Substitutions in a minibinder against Crr

The binder covered a surface of Crr, the glucose-specific phosphotransferase enzyme IIA component from Bacillota, where valine, methionine and phenylalanine side chains formed a nonpolar patch alongside several strands and acidic residues.

Target sequence: MFNIFKKKKYVDIYSPINGRLLKIEDVPDPVFSQKMVGDGVALEPTEGIVYSPVNGTLIQLFPTKHALGIKTEEGLEILIHIGMDTVEMKGNGFESFVSEGEKVKVGDKLIKFDMELVKKEHPLTSPIIITNMDIVDKIVKEPDGEEVKAGNTKVMRVYLK

Starting binder, 63 residues: MEGLTKEELRIIAAAAKRAFGEYLEELPKATESLGRPEVIRKIVFSHSLEKKARRRIRELEAQ

Co-folded model of the target and the binder:
Amino acid sequence: MFNIFKKKKYVDIYSPINGRLLKIEDVPDPVFSQKMVGDGVALEPTEGIVYSPVNGTLIQLFPTKHALGIKTEEGLEILIHIGMDTVEMKGNGFESFVSEGEKVKVGDKLIKFDMELVKKEHPLTSPIIITNMDIVDKIVKEPDGEEVKAGNTKVMRVYLK
Amino acid sequence: MEGLTKEELRIIAAAAKRAFGEYLEELPKATESLGRPEVIRKIVFSHSLEKKARRRIRELEAQ
């Protein structure tokens, strides 16, 4: 049987944050920049609001609200981590509009964070990571340096195995 | 971290680093239903704890 009639499955990932697109390798923390938890991109935010980058389910909201996980219908799992070492803020400056288990769509508001408070002691660089790379065939990433609009600009296309 | 000695901080940093390594090894085997989100949380936490402890040691050494 030929596979010529099967279309390759993919998930488009939109920017979750208004800002500038960065390569994951440029994140100032080796856990992210060396892809220890998966491959992805990062954002340098210009606005302190995180929107959903995909349609899916919120499967994880850190108690400190500085990071969250979303799973798509296709099974792709995406971690959004706001800033560097921001778990140290113990939730100060972070507000969530969603709960674990809730369905979300591209562009839904998820988190508001106080950029001025965060950047007093923490880089704002915010990685967007695919954490279950075992189901990923390849990722097509948009060029770094672009200004991106949350919920509008596609930043990655993730092809599934 | 305030109030801890350098030796106590070194113990914390070493334990956090060991835990991080163990959780990182668990990640490829995890699924959502089998705790991947929990493993990720533990990775993030243990990494941050080590960094915080080592940063505090450097501050004390600079005094």

The binder's second helix supplied most of the interface, while its first helix lay against target Val31, Met36 and Val37. All structures were predictions, and every effect on binding was computed from them rather than measured.

Trial 1. Two arginines in the binder's second helix were replaced, Arg36 to Gln and Arg41 to Leu. Arg36 had formed a salt bridge with target Glu77 and touched Thr131 and Asn132, while Arg41 had rested on target Phe62. The variant ranked far lower than the start. It could not be placed reliably on the target, so the cause remained open.

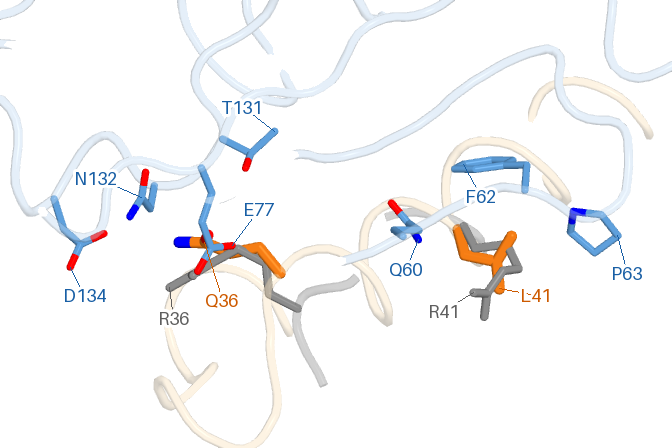
Arg36 to Gln and Arg41 to Leu, overlaid on the earlier pose near target Phe62 and Glu77, with old side chains gray, new ones orange and target residues blue. Throughout, dashed lines are the polar contacts of just the one model drawn; the description keeps to bonds found in a majority of the models.

Trial 2. The substitutions were Pro37 to Asn and Lys51 to Val, also in the second helix. Pro37 had touched target Gln60, with a backbone hydrogen bond, and Lys51 had formed salt bridges with target Asp29 and Asp85. Computed binding fell sharply. No dependable complex emerged, although valine's inability to pair with the aspartates may have contributed.

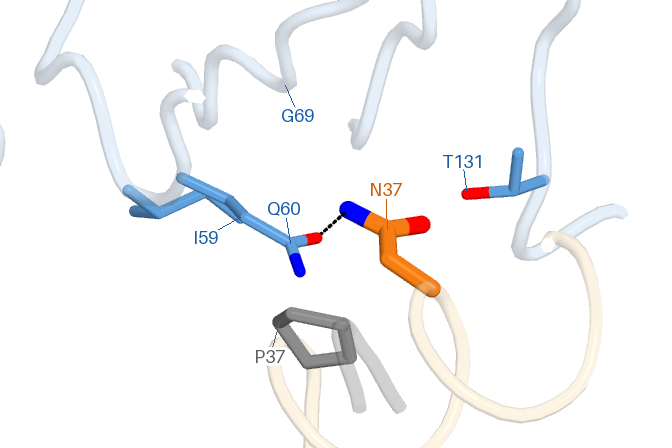
Pro37 to Asn beside target Ile59 and Gln60.

Trial 3. Phe20 to Lys, in the first helix, accompanied Ser48 to Asn in the second. Phe20 had covered target Val31 and Met36, whereas Ser48 had only grazed target Val87 and Glu88. This design was predicted to bind better and became the current lead. Asn48 settled against both neighbours and hydrogen-bonded to Glu88, plausibly outweighing the nonpolar contact that Lys20 largely gave up.

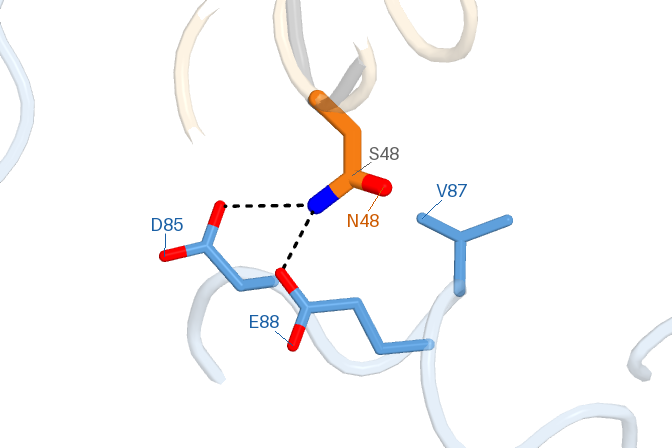
Ser48 to Asn near target Asp85, Val87 and Glu88.

Trial 4. Pro37 to Asn was paired with Lys51 to His, replacing the partners of target Gln60 and of Asp29 and Asp85. The pair ranked far below the current lead and gave no trustworthy placement. Mostly uncharged histidine probably stood in poorly for lysine, but Asn37, shared with trial 2, could equally have been responsible.

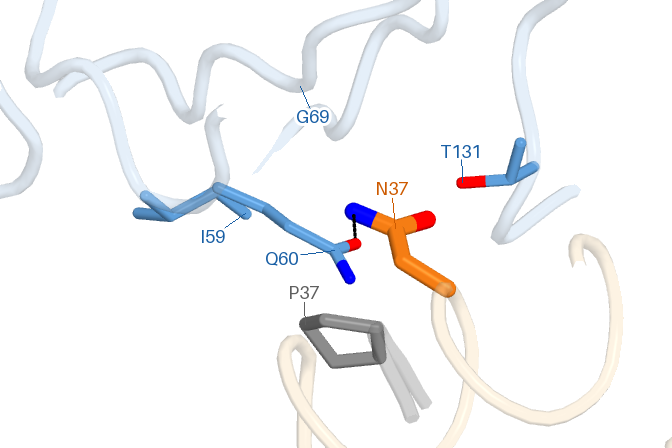
Pro37 to Asn with target Gln60, Gly69 and Thr131.

Trial 5. Arg36 to Val came with Glu38 to Gly. The arginine had paired with target Glu77, and the glutamate had just brushed target Gln60. Predicted binding was much weaker. Val36 still touched Glu77 without a salt bridge, and binder Phe45 left target Phe62 and Val87. Both new residues favor helices less, which may have unsettled the second helix.

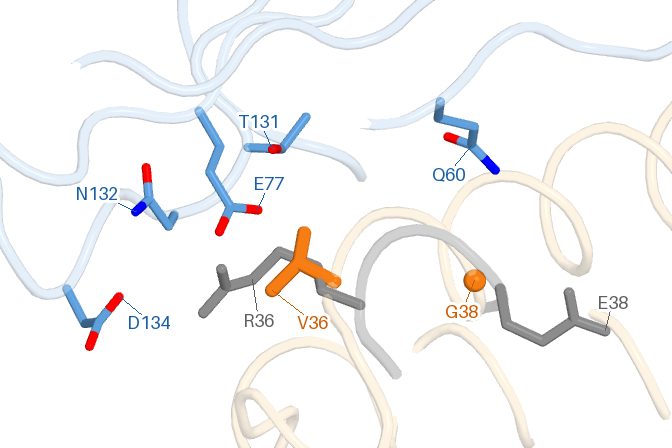
Arg36 to Val and Glu38 to Gly near target Gln60 and Glu77.

Trial 6. Arg36 to Lys and Asn48 to His altered the residues bonded to target Glu77 and Glu88, respectively. The design ranked far lower. Lys36 kept the salt bridge and hydrogen-bonded to the backbone of target Thr131, but His48 made no hydrogen bond to Glu88, and binder Phe45 and Lys52 lost contacts. Conserving the charge was evidently not enough in this pairing.

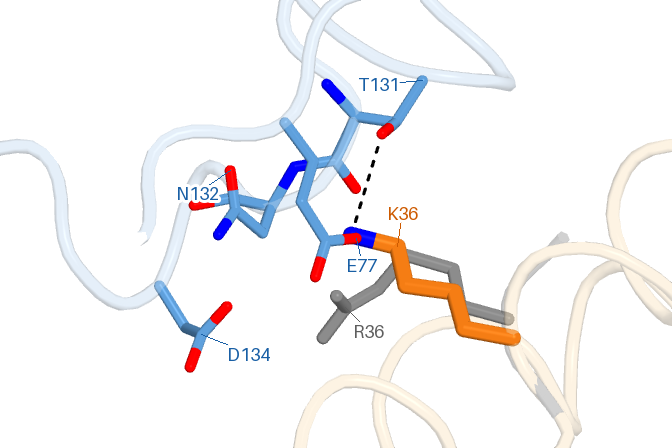
Arg36 to Lys beside target Glu77 and Thr131.

Trial 7. Pro37 to Phe was combined with Asn48 to Ser. The proline had contacted target Gln60, and the asparagine Val87 and Glu88. Computed binding went up, and both substitutions were carried forward. Phe37 spread across target Ile59, Gln60, Gly69, Glu77, Ile78 and Leu79, while Ser48 hydrogen-bonded to target Asp85. Binder Ser33 and Leu34 gained contacts, though some packing on target Phe62 was lost. The ring probably filled space over the strands that proline had left open.

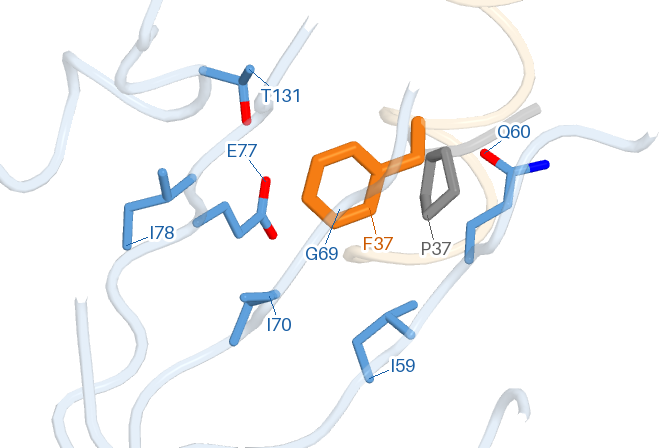
Pro37 to Phe among target Ile59, Gly69, Glu77 and Ile78.

Trial 8. Arg36 to Tyr and Ile40 to Gly replaced the partner of target Glu77 and a side chain lying on target Val37 and Thr131. The variant was predicted to bind far worse. Its position on the target was uncertain, but glycine would be expected to remove nonpolar bulk and loosen the helix.

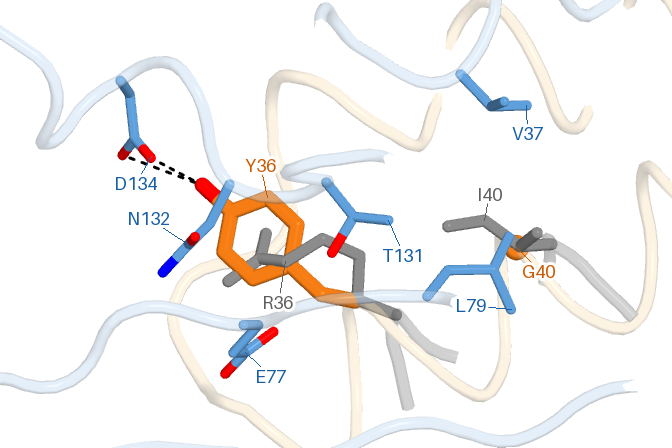
Arg36 to Tyr and Ile40 to Gly near target Val37, Glu77 and Thr131.

Trial 9. This trial made Phe37 to Gln and His47 to Met. The phenylalanine had covered the target strands, and the histidine had touched target Val31 and hydrogen-bonded to Asp29. It ranked lower. Gln37 reached only target Ile59 and Gln60, and Met47 only Val31, so reduced burial and the missing bond were both plausible causes.

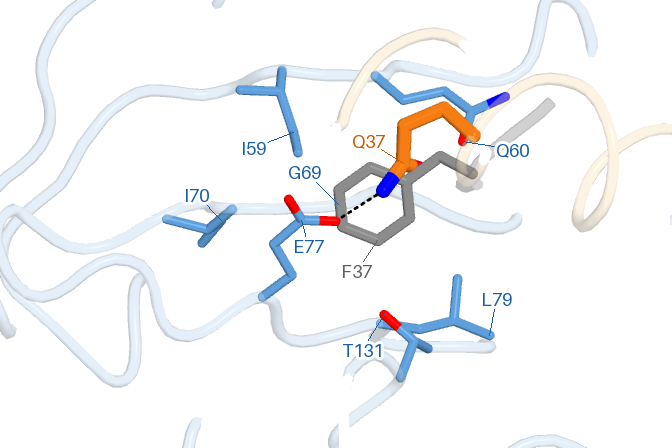
Phe37 to Gln with target Ile59, Gln60 and Leu79.

Trial 10. Phe37 to Arg, over the same strands, went with Ile43 to Pro, where isoleucine had met target Val37. Computed binding dropped steeply, and the modelled complex was too uncertain to read. Proline may have disrupted the middle of the second helix, and arginine probably suited the largely nonpolar strand site poorly.

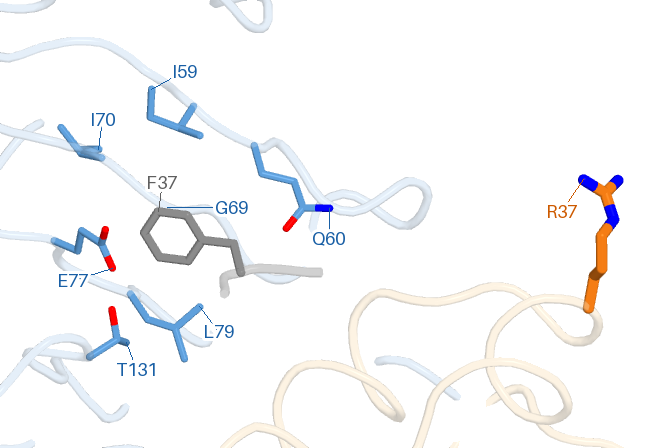
Phe37 to Arg, overlaid on the earlier pose near target Ile59, Glu77 and Leu79.

Trial 11. Lys20 to Phe was tested with Val44 to Leu. The lysine had held no consistent contact, and the valine had touched target His81. Predicted to bind more tightly, this design became the current lead. Phe20 again covered target Val31 and Met36, Leu44 reached target Phe32, and binder Phe45, Ser48 and Lys52 added contacts. Fuller coverage of the nonpolar patch was a likely reason, though neither substitution was tested alone.

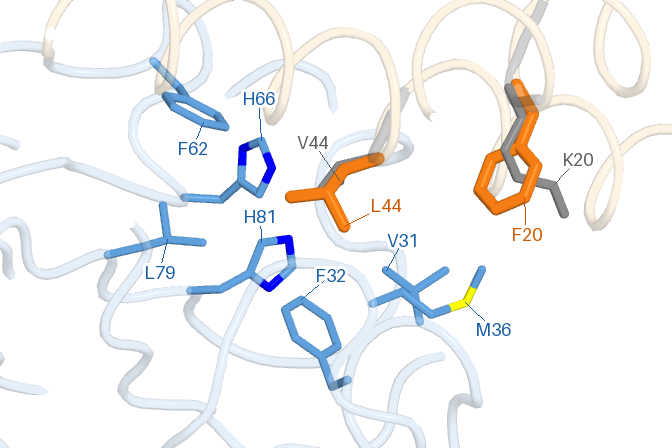
Lys20 to Phe and Val44 to Leu near target Val31, Phe32 and Met36.

Trial 12. Leu34 to Gln and Ile43 to Arg put polar side chains where the second helix had met target Ile59 and Gln60, and Val37, respectively. The variant was predicted to bind more weakly. Gln34 retained Ile59, and Arg43 hydrogen-bonded to the backbone of target Met36. That bond perhaps failed to make up for uncovering Val37, which binder Leu27 also left.

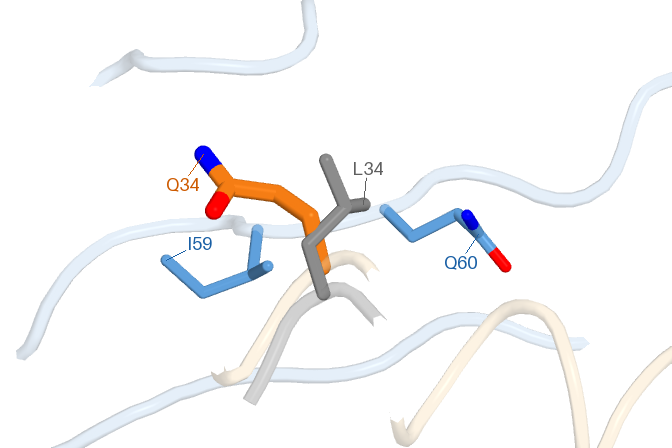
Leu34 to Gln beside target Ile59 and Gln60.

Trial 13. The same partners of target Ile59, Gln60 and Val37 were changed again, Leu34 to Ile and Ile43 to Tyr. This pair ranked far lower. Ile34 touched only Ile59, while Tyr43 reached target Val31 and Val37, and binder Leu27 lost Val37. The ring may have crowded its neighbour, but the contacts did not explain so large a drop.

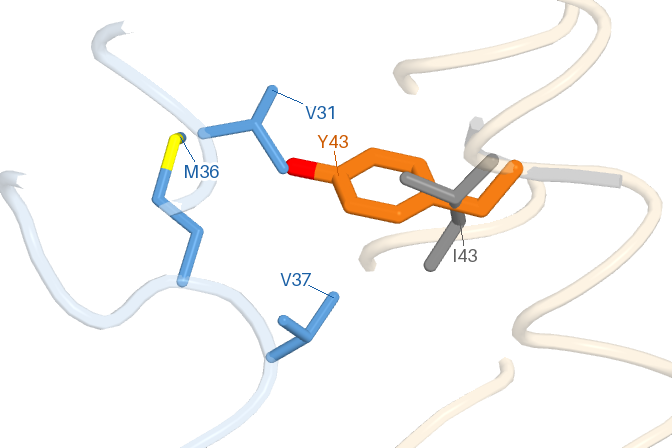
Ile43 to Tyr near target Val31, Met36 and Val37.

Trial 14. Leu34 to Trp and Arg36 to Ser replaced the leucine on target Ile59 and Gln60 and the arginine on Glu77 and Thr131. Computed binding stayed about level, and the current lead was kept. Trp34 held both contacts and added a backbone hydrogen bond with Gln60, while Ser36 scarcely reached Glu77. Either tryptophan compensated, or the salt bridge mattered less with Phe37 present.

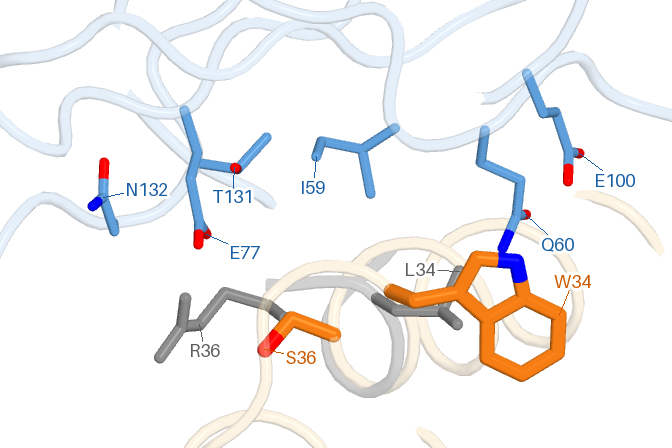
Leu34 to Trp and Arg36 to Ser with target Ile59, Gln60 and Glu77.

Trial 15. Ser33 to Arg accompanied Arg41 to Trp. The serine, early in the second helix, had hydrogen-bonded to target Lys71 and Glu77, and the arginine had lain on Phe62. The design was predicted to bind worse. Trp41 spanned target Phe62, Pro63, His66 and Val87, but Arg33 found no stable partner, and binder Leu34 and Arg36 lost packing. Those losses apparently outweighed the added aromatic contact.

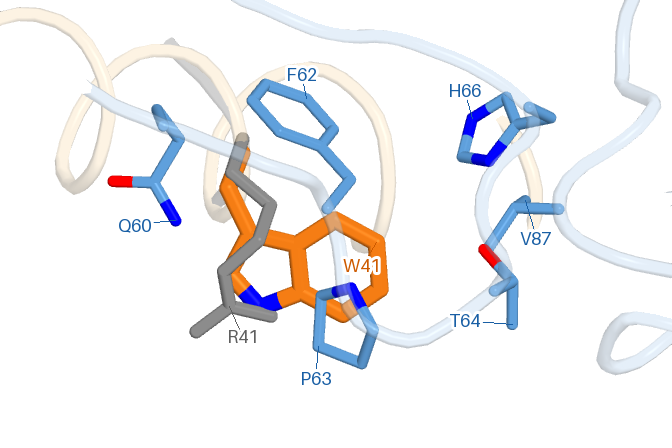
Arg41 to Trp among target Phe62, Pro63, His66 and Val87.

Trial 16. Leu34 to Ala and Lys52 to Gln changed residues toward opposite ends of the second helix, the first on target Ile59 and Gln60, the second on Glu88. The ranking hardly moved, and neither was adopted. Ala34 made only faint contact and Gln52 still met Glu88, suggesting that neither the leucine's bulk nor the lysine's charge was essential.

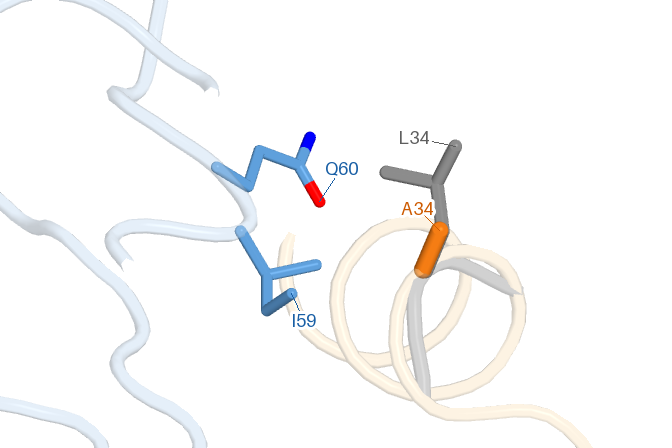
Leu34 to Ala beside target Ile59 and Gln60.

Trial 17. Phe20 to Tyr, at target Val31 and Met36, was combined with Leu34 to Ala, at target Ile59 and Gln60. Predicted binding was essentially unchanged, leaving the current lead in place. Tyr20 kept only Val31, and Ala34 again skimmed its neighbours. Either aromatic ring seemed acceptable at binder position 20.

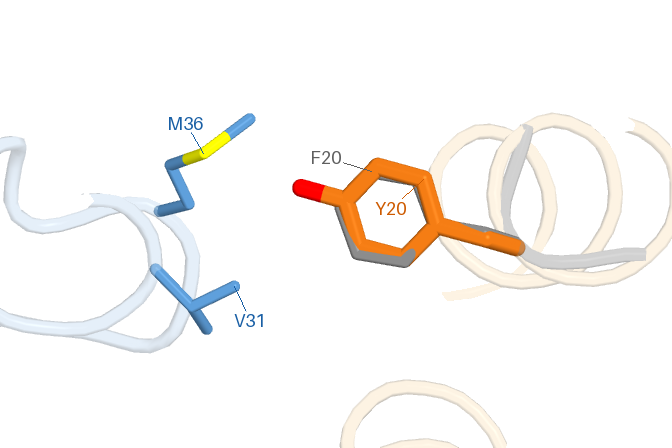
Phe20 to Tyr near target Val31 and Met36.

Trial 18. Phe37 to Arg and Arg41 to Glu replaced the ring on the target strands and the side chain on target Phe62. Computed binding went down. Both new residues made hydrogen bonds around target Ile59 and Gln60, but Arg37 covered less of the strands, and binder Ser33 lost its bonds to target Lys71 and Glu77. The new polar contacts seemed a poor exchange for the ring's packing.

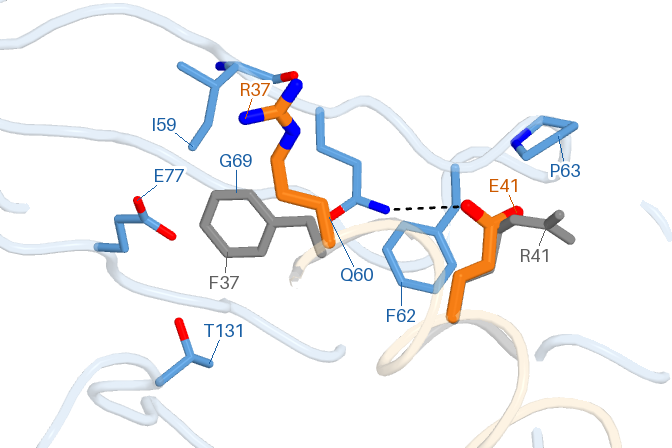
Phe37 to Arg and Arg41 to Glu with target Ile59, Gln60 and Phe62.

Trial 19. Arg36 to Gly came with Leu44 to Phe. The arginine had engaged target Glu77 and Thr131, and the leucine Phe32. The variant ranked far lower. Phe44 touched target Val31, Phe32, Val37 and His81, yet Gly36 had no lasting contact, and binder Glu38, Ile40 and Phe45 lost interactions. Glycine's flexibility or the larger ring may have shifted the helix.

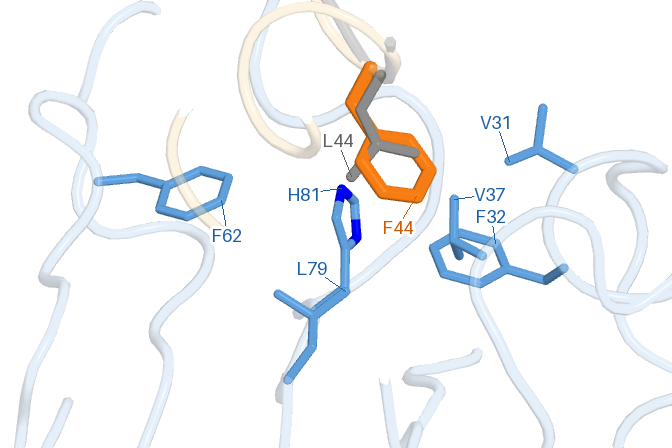
Leu44 to Phe among target Val31, Phe32, Val37 and His81.

The best design overall came from trial 11 and ranked far higher than the start. Because binder positions 20 and 48 had reverted, it differed only by Pro37 to Phe and Val44 to Leu, and its interface was predicted with confidence.

Final sequence: MEGLTKEELRIIAAAAKRAFGEYLEELPKATESLGRFEVIRKILFSHSLEKKARRRIRELEAQ

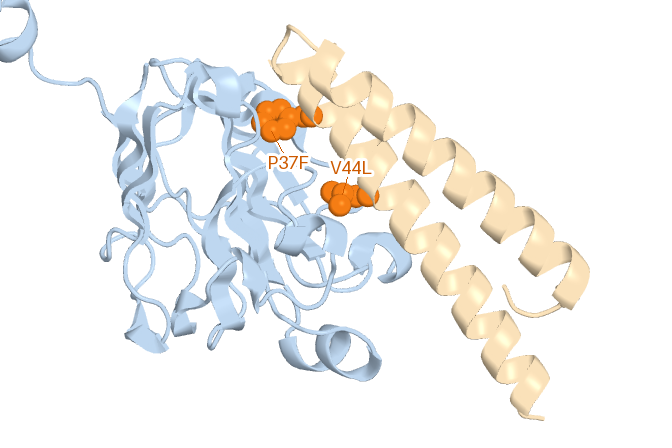
The final complex, with the target pale blue, the binder pale orange and the side chains that differ from the start as orange spheres.

The predictions favored a binder with a broad nonpolar face. It had phenylalanine at position 37 over the target strands, leucine at 44 against target Phe32, isoleucines at 40 and 43 with Leu27 around target Val37, and an aromatic ring at 20 on target Val31.

The favored polar contacts joined binder Ser33 to target Lys71 and Glu77, and binder His47, Ser48 and Lys51 to the target aspartates at 29 and 85. Arginine was the safest choice at binder position 36, facing target Glu77, although serine was tolerated alongside Trp34. Binder position 34 also accepted alanine, and 52 accepted glutamine.

Since substitutions came in pairs, individual blame remained an inference. With that caution, the predictions disfavored glycine or proline introduced into the second helix, polar residues at 37, arginine or tyrosine at 43, and loss of the lysine at 51. They also gave no reward to larger side chains that gained contacts while the rest of the helix lost its own.